Biochemist: Which surface of the target does this antibody Fv cover?

Structural biologist: A largely helical patch on a response regulator transcription factor from Pseudomonadota, with hydrophobic side chains bordered by charged ones. Every structure and binding outcome we discuss comes from computational prediction, with nothing measured.

Biochemist: Here is the target sequence: MNAIREVLAGNIYLSASMHEKLARTLTASRKMPTGLISRLSEREFEVLHLIGLGFSTREIAEKLNRSIKTIDAHRANIKEKLDIPNGKELMRFAIQWIESQ

And here is the starting Fv, numbered sequentially along each chain: VH: DVQLQESGPSLVKPSQTLSLTCSVTGDSKTSRSRSWIRKFPGNRLEYMGFVSFNGITNYNPSLKSRISITRDTSKNQYYLDLNSVTTEDTATYYCANGRFSYWGQGTLVTVSA VL: DIVLTQSPATLSVTPGNSVSLSCRASQSVDDNLHWYQQKSHESPRLLIKYASTRLSGIPSRFSGSGSGTDFTLSINSVETEDFGMYFCQQDDSHPFTFGGGTKLEIK

In silico complex, binder last:
Amino acid sequence: MNAIREVLAGNIYLSASMHEKLARTLTASRKMPTGLISRLSEREFEVLHLIGLGFSTREIAEKLNRSIKTIDAHRANIKEKLDIPNGKELMRFAIQWIESQ
Amino acid sequence: DVQLQESGPSLVKPSQTLSLTCSVTGDSKTSRSRSWIRKFPGNRLEYMGFVSFNGITNYNPSLKSRISITRDTSKNQYYLDLNSVTTEDTATYYCANGRFSYWGQGTLVTVSA
Amino acid sequence: DIVLTQSPATLSVTPGNSVSLSCRASQSVDDNLHWYQQKSHESPRLLIKYASTRLSGIPSRFSGSGSGTDFTLSINSVETEDFGMYFCQQDDSHPFTFGGGTKLEIK
Repeated sequence: MNAIREVLAGNIYLSASMHEKLARTLTASRKMPTGLISRLSEREFEVLHLIGLGFSTREIAEKLNRSIKTIDAHRANIKEKLDIPNGKELMRFAIQWIESQ
Repeated sequence: DVQLQESGPSLVKPSQTLSLTCSVTGDSKTSRSRSWIRKFPGNRLEYMGFVSFNGITNYNPSLKSRISITRDTSKNQYYLDLNSVTTEDTATYYCANGRFSYWGQGTLVTVSA
Repeated sequence: DIVLTQSPATLSVTPGNSVSLSCRASQSVDDNLHWYQQKSHESPRLLIKYASTRLSGIPSRFSGSGSGTDFTLSINSVETEDFGMYFCQQDDSHPFTFGGGTKLEIK
């Protein structure tokens, strides 16, 4: 179980082999690996959550009482920490996180 | 698996508040975000809004603050209130998860004098 | 609001033949376009997510394609159980919206 969760710590959009392992583990356990998400700060996790709910950068800025520039910085940091190549894949990852909750 | 069931009055008078409940039973591992969608006569679907698993809401601007979506986590129930209804609010109302992969059976609400 | 225009409004087909249903978005939704089936007196059922990903349990005769603004749902060799309404839906941006639907009916 812990070994499966460590494999799930990888980005869903990594190699084809890692993508397959991640999909299998999400189907089986419905849990996200804690190691991957623990790389995010509390604010970054909050932003990830709102992305998964479908809020735009502007809407997130309004909800969190922050500037759009600050939210863009959080989005960039989330992509960097999770090795996510773009905003489309960030959104898909965030939706998958919400669906596992 | 998860089951969603809508309940409430089938007839509501104009200017009143339409109030519906979504009751959720089954596997707790499924998403706890809930959306309300309605289908008008003529088969037009409209997303109304959601409440997330941690209480964040989003509403369709078309409903202009007439809508409120709330929850009672101890009862695993989700509520829709739509104020100041008119006959144009006659529709079948559905509860679904946040990204619409599971839908309730729907309940027809008629708004009529 | 993103408008999803489905065509045709009604599509008559003899079982065994193949059909294609169109959904056009008023602006790009990337691949955040999903397809639903609704039979009479039933709730909508998700068939295809993200333009082309078929859900588990959906027959392989259903397939989706497209990205951006133009999307297609294809049904190879239509079966009698396939008749009903088909809706596209976008969740690229709020408010989430549905197309007006295509009614698939027996010829």

Would you expect heavy-chain S33L to loosen this binder's hold on the target?

Structural biologist: Yes, the predicted hold loosens sharply. Ser33, in CDR-H1, only grazes target Leu53 and Ile98, and with leucine the model finds no reliable binding arrangement. The larger side chain may not fit. The starting design remains our baseline, the best so far.

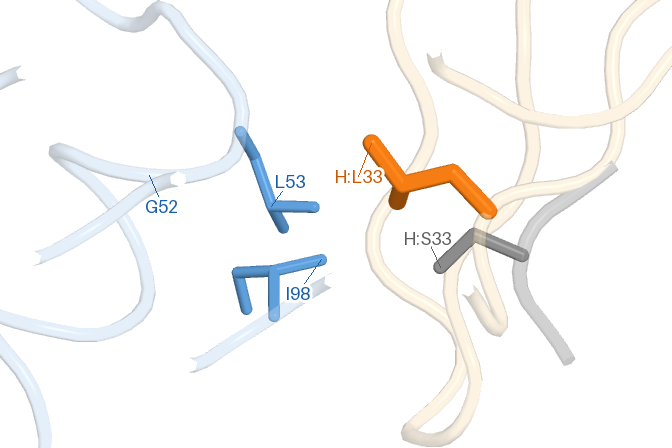
Heavy-chain S33L near target Leu53 and Ile98, with the old side chain gray, the new one orange and target residues blue. In every panel, a dashed line is a polar contact in that particular model; the text goes by what most predictions agree on, which may be fewer bonds.

Biochemist: Is light-chain N32M a neutral change as far as binding goes?

Structural biologist: No, it's predicted to be beneficial. Asn32, in CDR-L1, hardly reaches target Met91, whereas methionine packs against it. A longer, flexible, nonpolar side chain probably suits that hydrophobic neighbor. This mutant becomes the baseline.

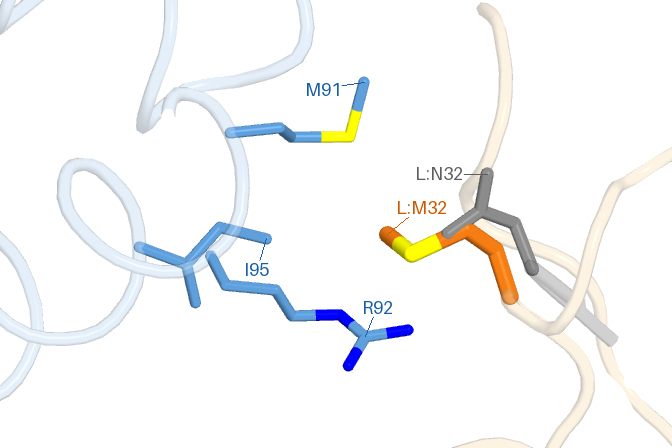
Light-chain N32M with target Met91, Arg92 and Ile95.

Biochemist: Is binding preserved in the heavy-chain S52G mutant?

Structural biologist: No, predicted binding is greatly reduced. Ser52, in CDR-H2, rests against target Leu53, and with glycine no convincing complex emerges. Removing the side chain may both cost that contact and make the loop too flexible. We keep serine.

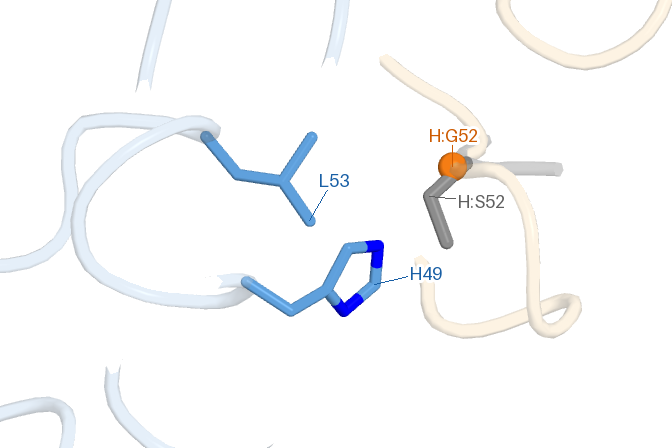
Heavy-chain S52G with target His49 and Leu53.

Biochemist: Would you expect heavy-chain N97H to loosen the hold?

Structural biologist: Yes, considerably, in the prediction. Asn97, in CDR-H3, hydrogen-bonds to target Glu99, while histidine makes no lasting contact. Heavy-chain Ser31 moves from target Glu99 to Gln101, and heavy-chain Arg32 and light-chain His94 lose their hydrogen bonds to the target backbone. The ring seems unable to replace the compact amide without disturbing the wider interface, so asparagine stays.

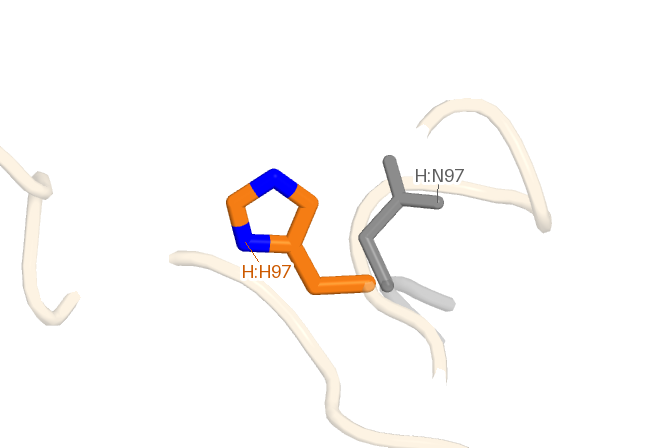
The site of heavy-chain N97H, with no target residue near enough to show.

Biochemist: Is heavy-chain T57S neutral for binding?

Structural biologist: No, it's computed to be detrimental. Either residue at this CDR-H2 position just brushes target Phe55 and Lys63. Heavy-chain Ser31 loses its packing against target Glu99, but the local contacts don't explain the result. Threonine stays.

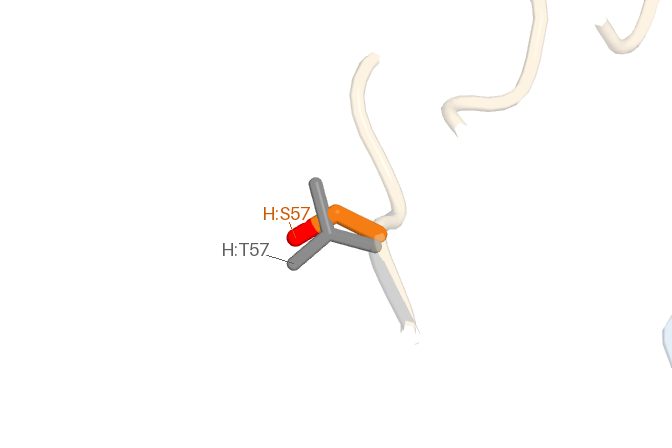
The site of heavy-chain T57S, with no target residue close enough to draw.

Biochemist: Is binding preserved with heavy-chain N54L?

Structural biologist: Preserved and improved, the model predicts. In the current baseline, Asn54 of CDR-H2 makes only glancing contact with target His49. Leucine packs against both His49 and Lys21. Their ring face and hydrocarbon stem plausibly suit a nonpolar partner, enough to outweigh heavy-chain Ile56 slipping off target Phe55. Leucine joins the baseline.

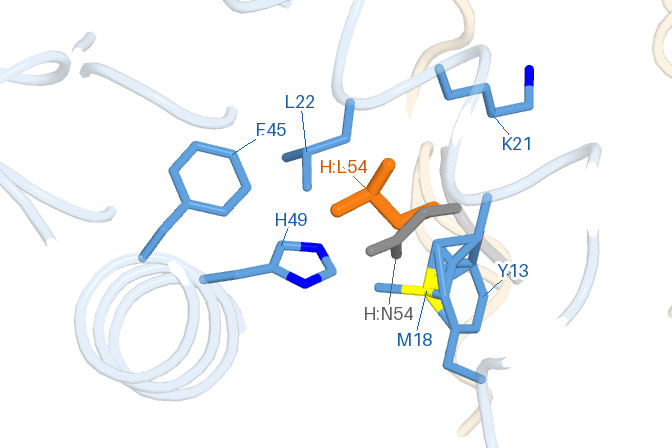
Heavy-chain N54L with target Met18, Lys21, Leu22 and His49.

Biochemist: Would you expect heavy-chain F53I to loosen the hold?

Structural biologist: Yes, the modelled hold weakens. Phe53, in CDR-H2, lies against target His49, Trp97, Ile98 and Gln101, while isoleucine merely skims His49 and Gln101. Heavy-chain Leu54 also leaves target Lys21, and heavy-chain Ile56 leaves target His49. Hydrophobicity alone appears insufficient without the ring's reach and breadth. The baseline stands.

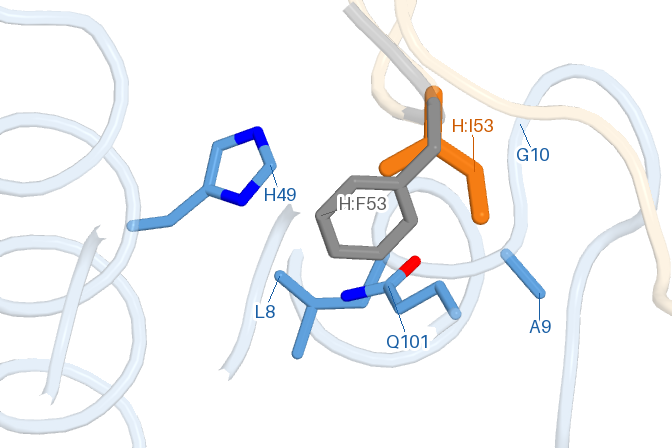
Heavy-chain F53I with target His49 and Gln101.

Biochemist: On this newer baseline, is heavy-chain S52G a neutral change?

Structural biologist: No, it's again predicted to be very detrimental. Here Ser52 hydrogen-bonds to target His49 besides packing against Leu53, and glycine scarcely meets either. Light-chain His94 loses its contacts with target Leu53, Gly54 and Phe55. New contacts, including a hydrogen bond from heavy-chain Asn58 to the target Leu53 backbone, apparently can't compensate. Serine is retained.

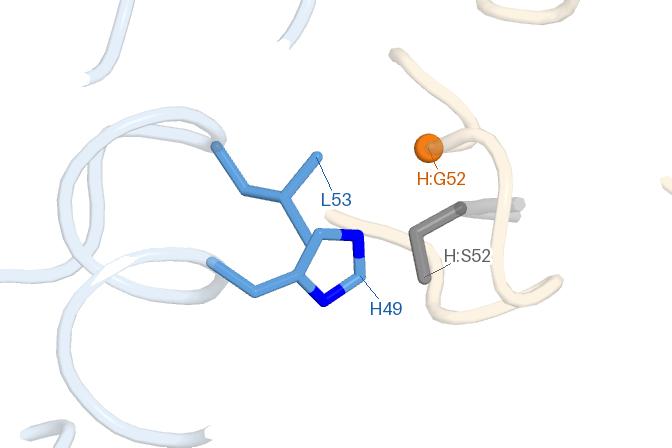
Heavy-chain S52G beside target His49 and Leu53.

Biochemist: Is binding preserved in the heavy-chain K29E mutant?

Structural biologist: Yes, it's predicted to be essentially preserved. Neither lysine nor glutamate at this CDR-H1 position keeps a steady contact with the target, which probably explains why reversing the charge matters so little. With no clear gain, lysine stays.

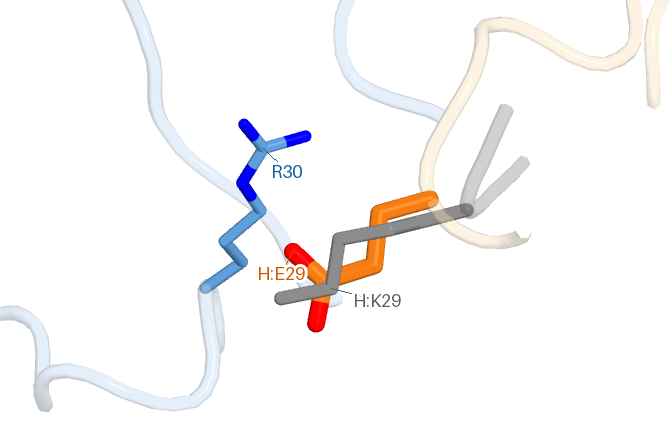
Heavy-chain K29E with target Arg30.

Biochemist: Would you expect heavy-chain R99M to loosen the hold?

Structural biologist: Yes, drastically, according to the model. Arg99, in CDR-H3, hydrogen-bonds to the backbone of target Gly52 and packs along Ile95 and Glu99. The methionine mutant has no dependable placement on the target. Methionine can imitate arginine's hydrocarbon stem but lacks its charged, hydrogen-bonding tip, which suggests that tip is an anchor. We keep arginine.

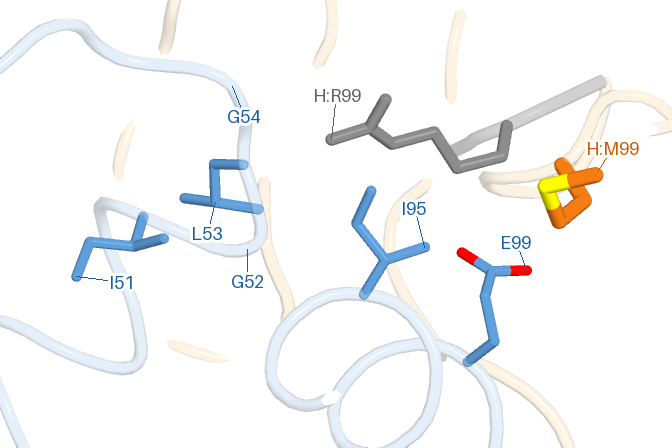
Heavy-chain R99M with target Gly52, Ile95 and Glu99.

Biochemist: Is heavy-chain F53Y together with light-chain H94L a neutral change?

Structural biologist: No, the pair is predicted to be beneficial. Tyr53 keeps the ring's packing against target His49, Ile98 and Gln101, and adds a hydrogen bond to Trp97. Leu94, in CDR-L3, gives up histidine's hydrogen bond to the target Leu53 backbone but still packs against Gly54 and Phe55, a reasonable setting for a nonpolar residue. Heavy-chain Ile56 regains target Phe55, while heavy-chain Leu54 loses target Lys21. Both mutations enter the baseline, though we can't divide the credit.

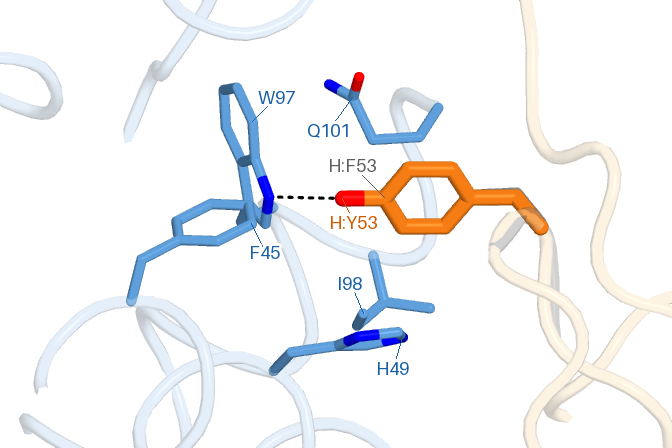
Heavy-chain F53Y with target His49, Trp97, Ile98 and Gln101.

Biochemist: Is binding preserved with heavy-chain Y53S and R99N together?

Structural biologist: No, predicted binding falls steeply, and no credible complex emerges. Serine lacks the ring that covers target His49, Ile98 and Gln101 and the reach to bond with Trp97. Asparagine is probably too short for arginine's link to target Gly52. Earlier mutants show that both positions are sensitive, so either mutation could be responsible. Neither is kept.

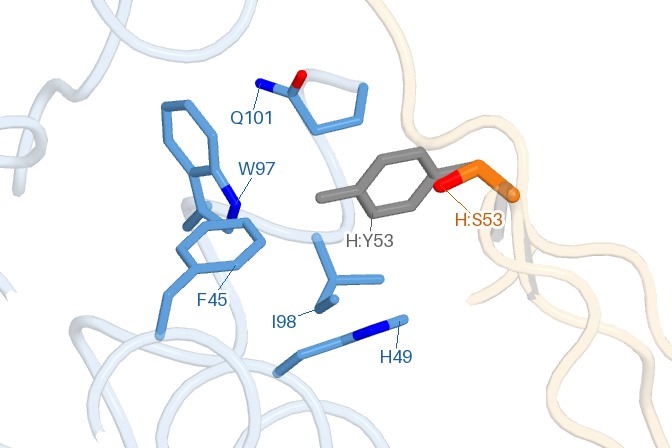
Heavy-chain Y53S with target His49, Trp97, Ile98 and Gln101.

Biochemist: Would you expect heavy-chain K29S plus S52G to loosen the hold?

Structural biologist: Yes, the computed hold is far weaker. Lys29 only grazes target Ser100, and serine loses even that. Gly52 gives up serine's contacts with target His49 and Leu53. The binder shifts, pulling heavy-chain Ser31 off target Glu99 and heavy-chain Arg32 off target Gln101. S52G is the likelier cause, given its effect alone, though K29S isn't isolated. The baseline is unchanged.

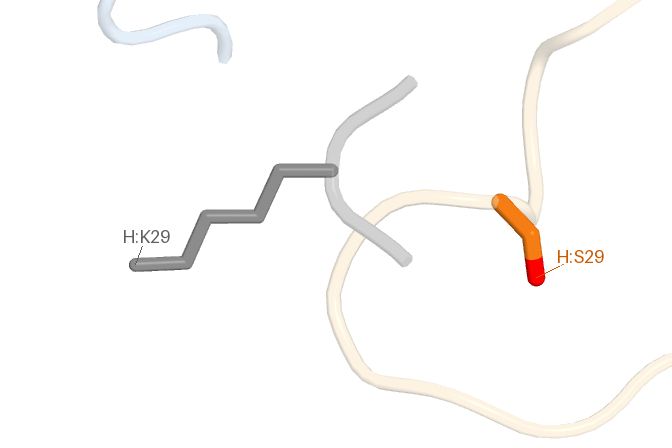
The site of heavy-chain K29S, with no target residue near enough to show.

Biochemist: Are heavy-chain S33A and L54Y, taken together, neutral for binding?

Structural biologist: No, they're predicted to be highly detrimental. In the baseline, Ser33 brushes target Ile98 and Leu54 packs against target His49, but the mutant has no trustworthy docked arrangement. Tyrosine may be too bulky, or the serine hydroxyl may matter, since leucine at position 33 also fares badly. We can't separate these possibilities, and we keep neither mutation.

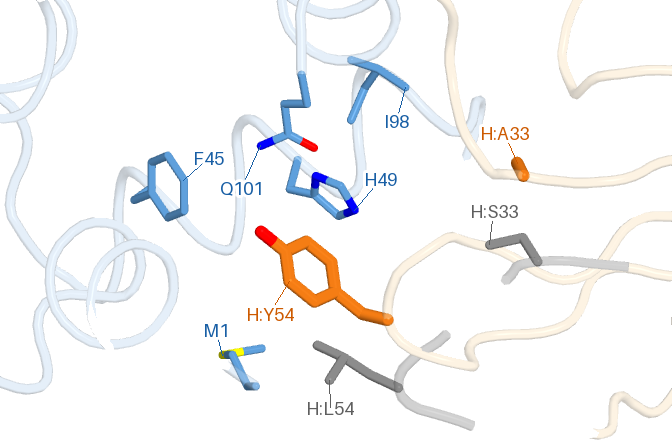
Heavy-chain L54Y and S33A with target Phe45, His49, Ile98 and Gln101.

Biochemist: Is binding preserved in the light-chain L94G mutant?

Structural biologist: No, it's reduced in the prediction. Leu94 packs against target Gly54 and Phe55, whereas glycine keeps only a faint touch with Gly54. Heavy-chain Phe50 and Ile56 also lose target Phe55. Although new contacts form, such as light-chain Phe96 against target Gly54, uncovering that aromatic ring likely costs more. Leucine stays.

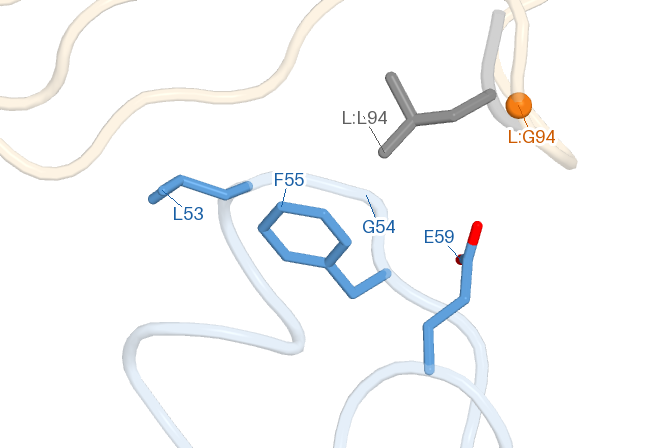
Light-chain L94G with target Leu53, Gly54 and Phe55.

Biochemist: Would you expect heavy-chain G98I to loosen the hold?

Structural biologist: No, it's predicted to tighten it. Gly98, in CDR-H3, has no persistent target contact, while isoleucine lightly touches target Leu53, Ile98 and Glu99. Heavy-chain framework Arg71 also comes near target Lys21, a potentially unfavorable pairing of positive charges. These contacts hardly explain the gain, though isoleucine may fill a little space or stiffen the loop. This becomes the baseline.

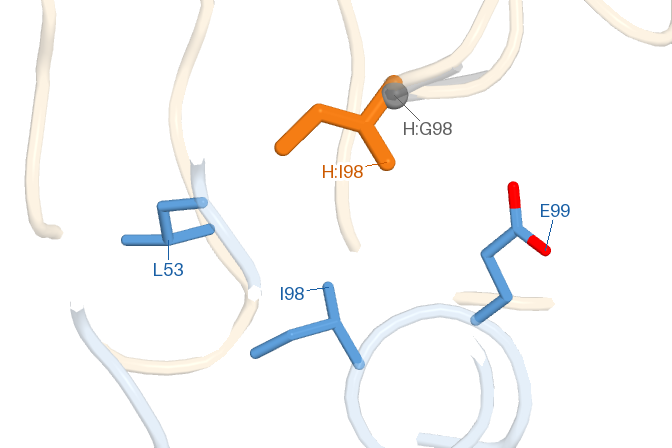
Heavy-chain G98I with target Leu53, Ile98 and Glu99.

Biochemist: Is light-chain Y50F a neutral change?

Structural biologist: Yes, about neutral for predicted binding. Both rings at this CDR-L2 position pack against target Arg92, suggesting the hydroxyl contributes little. Heavy-chain Leu54 loses contact with target Met18 without an evident penalty. The baseline keeps tyrosine.

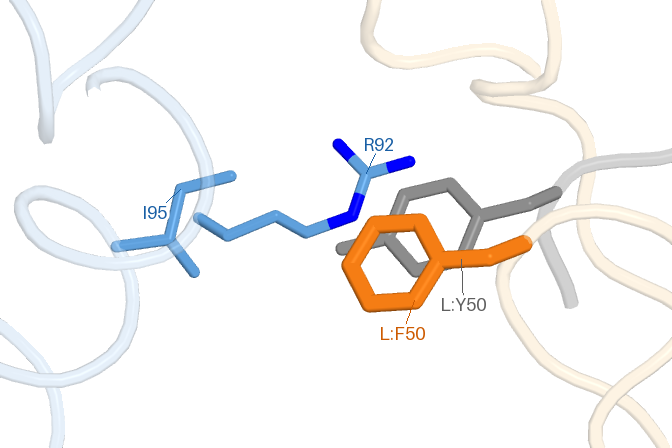
Light-chain Y50F with target Arg92 and Ile95.

Biochemist: Which design comes out best overall?

Structural biologist: The one carrying heavy-chain F53Y, N54L and G98I with light-chain N32M and H94L. It is predicted to bind far better than the starting design, and its interface is modelled with confidence. Its sequence is: VH: DVQLQESGPSLVKPSQTLSLTCSVTGDSKTSRSRSWIRKFPGNRLEYMGFVSYLGITNYNPSLKSRISITRDTSKNQYYLDLNSVTTEDTATYYCANIRFSYWGQGTLVTVSA VL: DIVLTQSPATLSVTPGNSVSLSCRASQSVDDMLHWYQQKSHESPRLLIKYASTRLSGIPSRFSGSGSGTDFTLSINSVETEDFGMYFCQQDDSLPFTFGGGTKLEIK

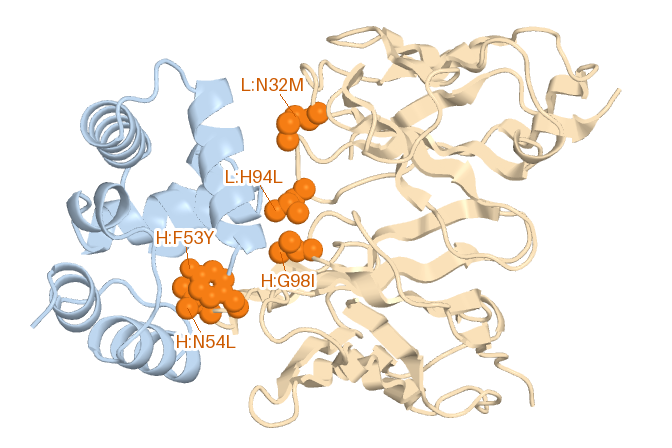
The whole final complex, with the target pale blue, the binder pale orange and side chains that differ from the start as orange spheres.

Biochemist: So what does this target want from a binder?

Structural biologist: The predictions favor nonpolar coverage held in place by well-positioned polar contacts. Heavy-chain position 53 suits an aromatic ring against target His49, Ile98 and Gln101, with tyrosine also bonding to Trp97. Heavy-chain Leu54 covers target Met18, Lys21, Leu22 and His49, and light-chain Met32 meets target Met91. Heavy-chain Phe50 and Ile56 join light-chain Leu94 around target Phe55. Isoleucine is preferred to glycine at heavy-chain position 98, for less certain reasons.

Among polar residues, they favor keeping heavy-chain Ser52 for target His49 and Leu53, heavy-chain Arg99 for the target Gly52 backbone, and heavy-chain Asn97. Heavy-chain Arg32 bonds to the target Gln101 backbone, and light-chain Asp31 forms salt bridges with target Lys88 and Arg92, although no mutant tests either.

There is latitude in the charge at heavy-chain position 29 and in the hydroxyl of light-chain Tyr50. The predictions argue against glycine at heavy-chain 52 or light-chain 94, losing the ring at heavy-chain 53, and replacing heavy-chain Arg99. They also warn against assuming that a light contact is free to change, since leucine for heavy-chain Ser33 and serine for heavy-chain Thr57 both reduce predicted binding.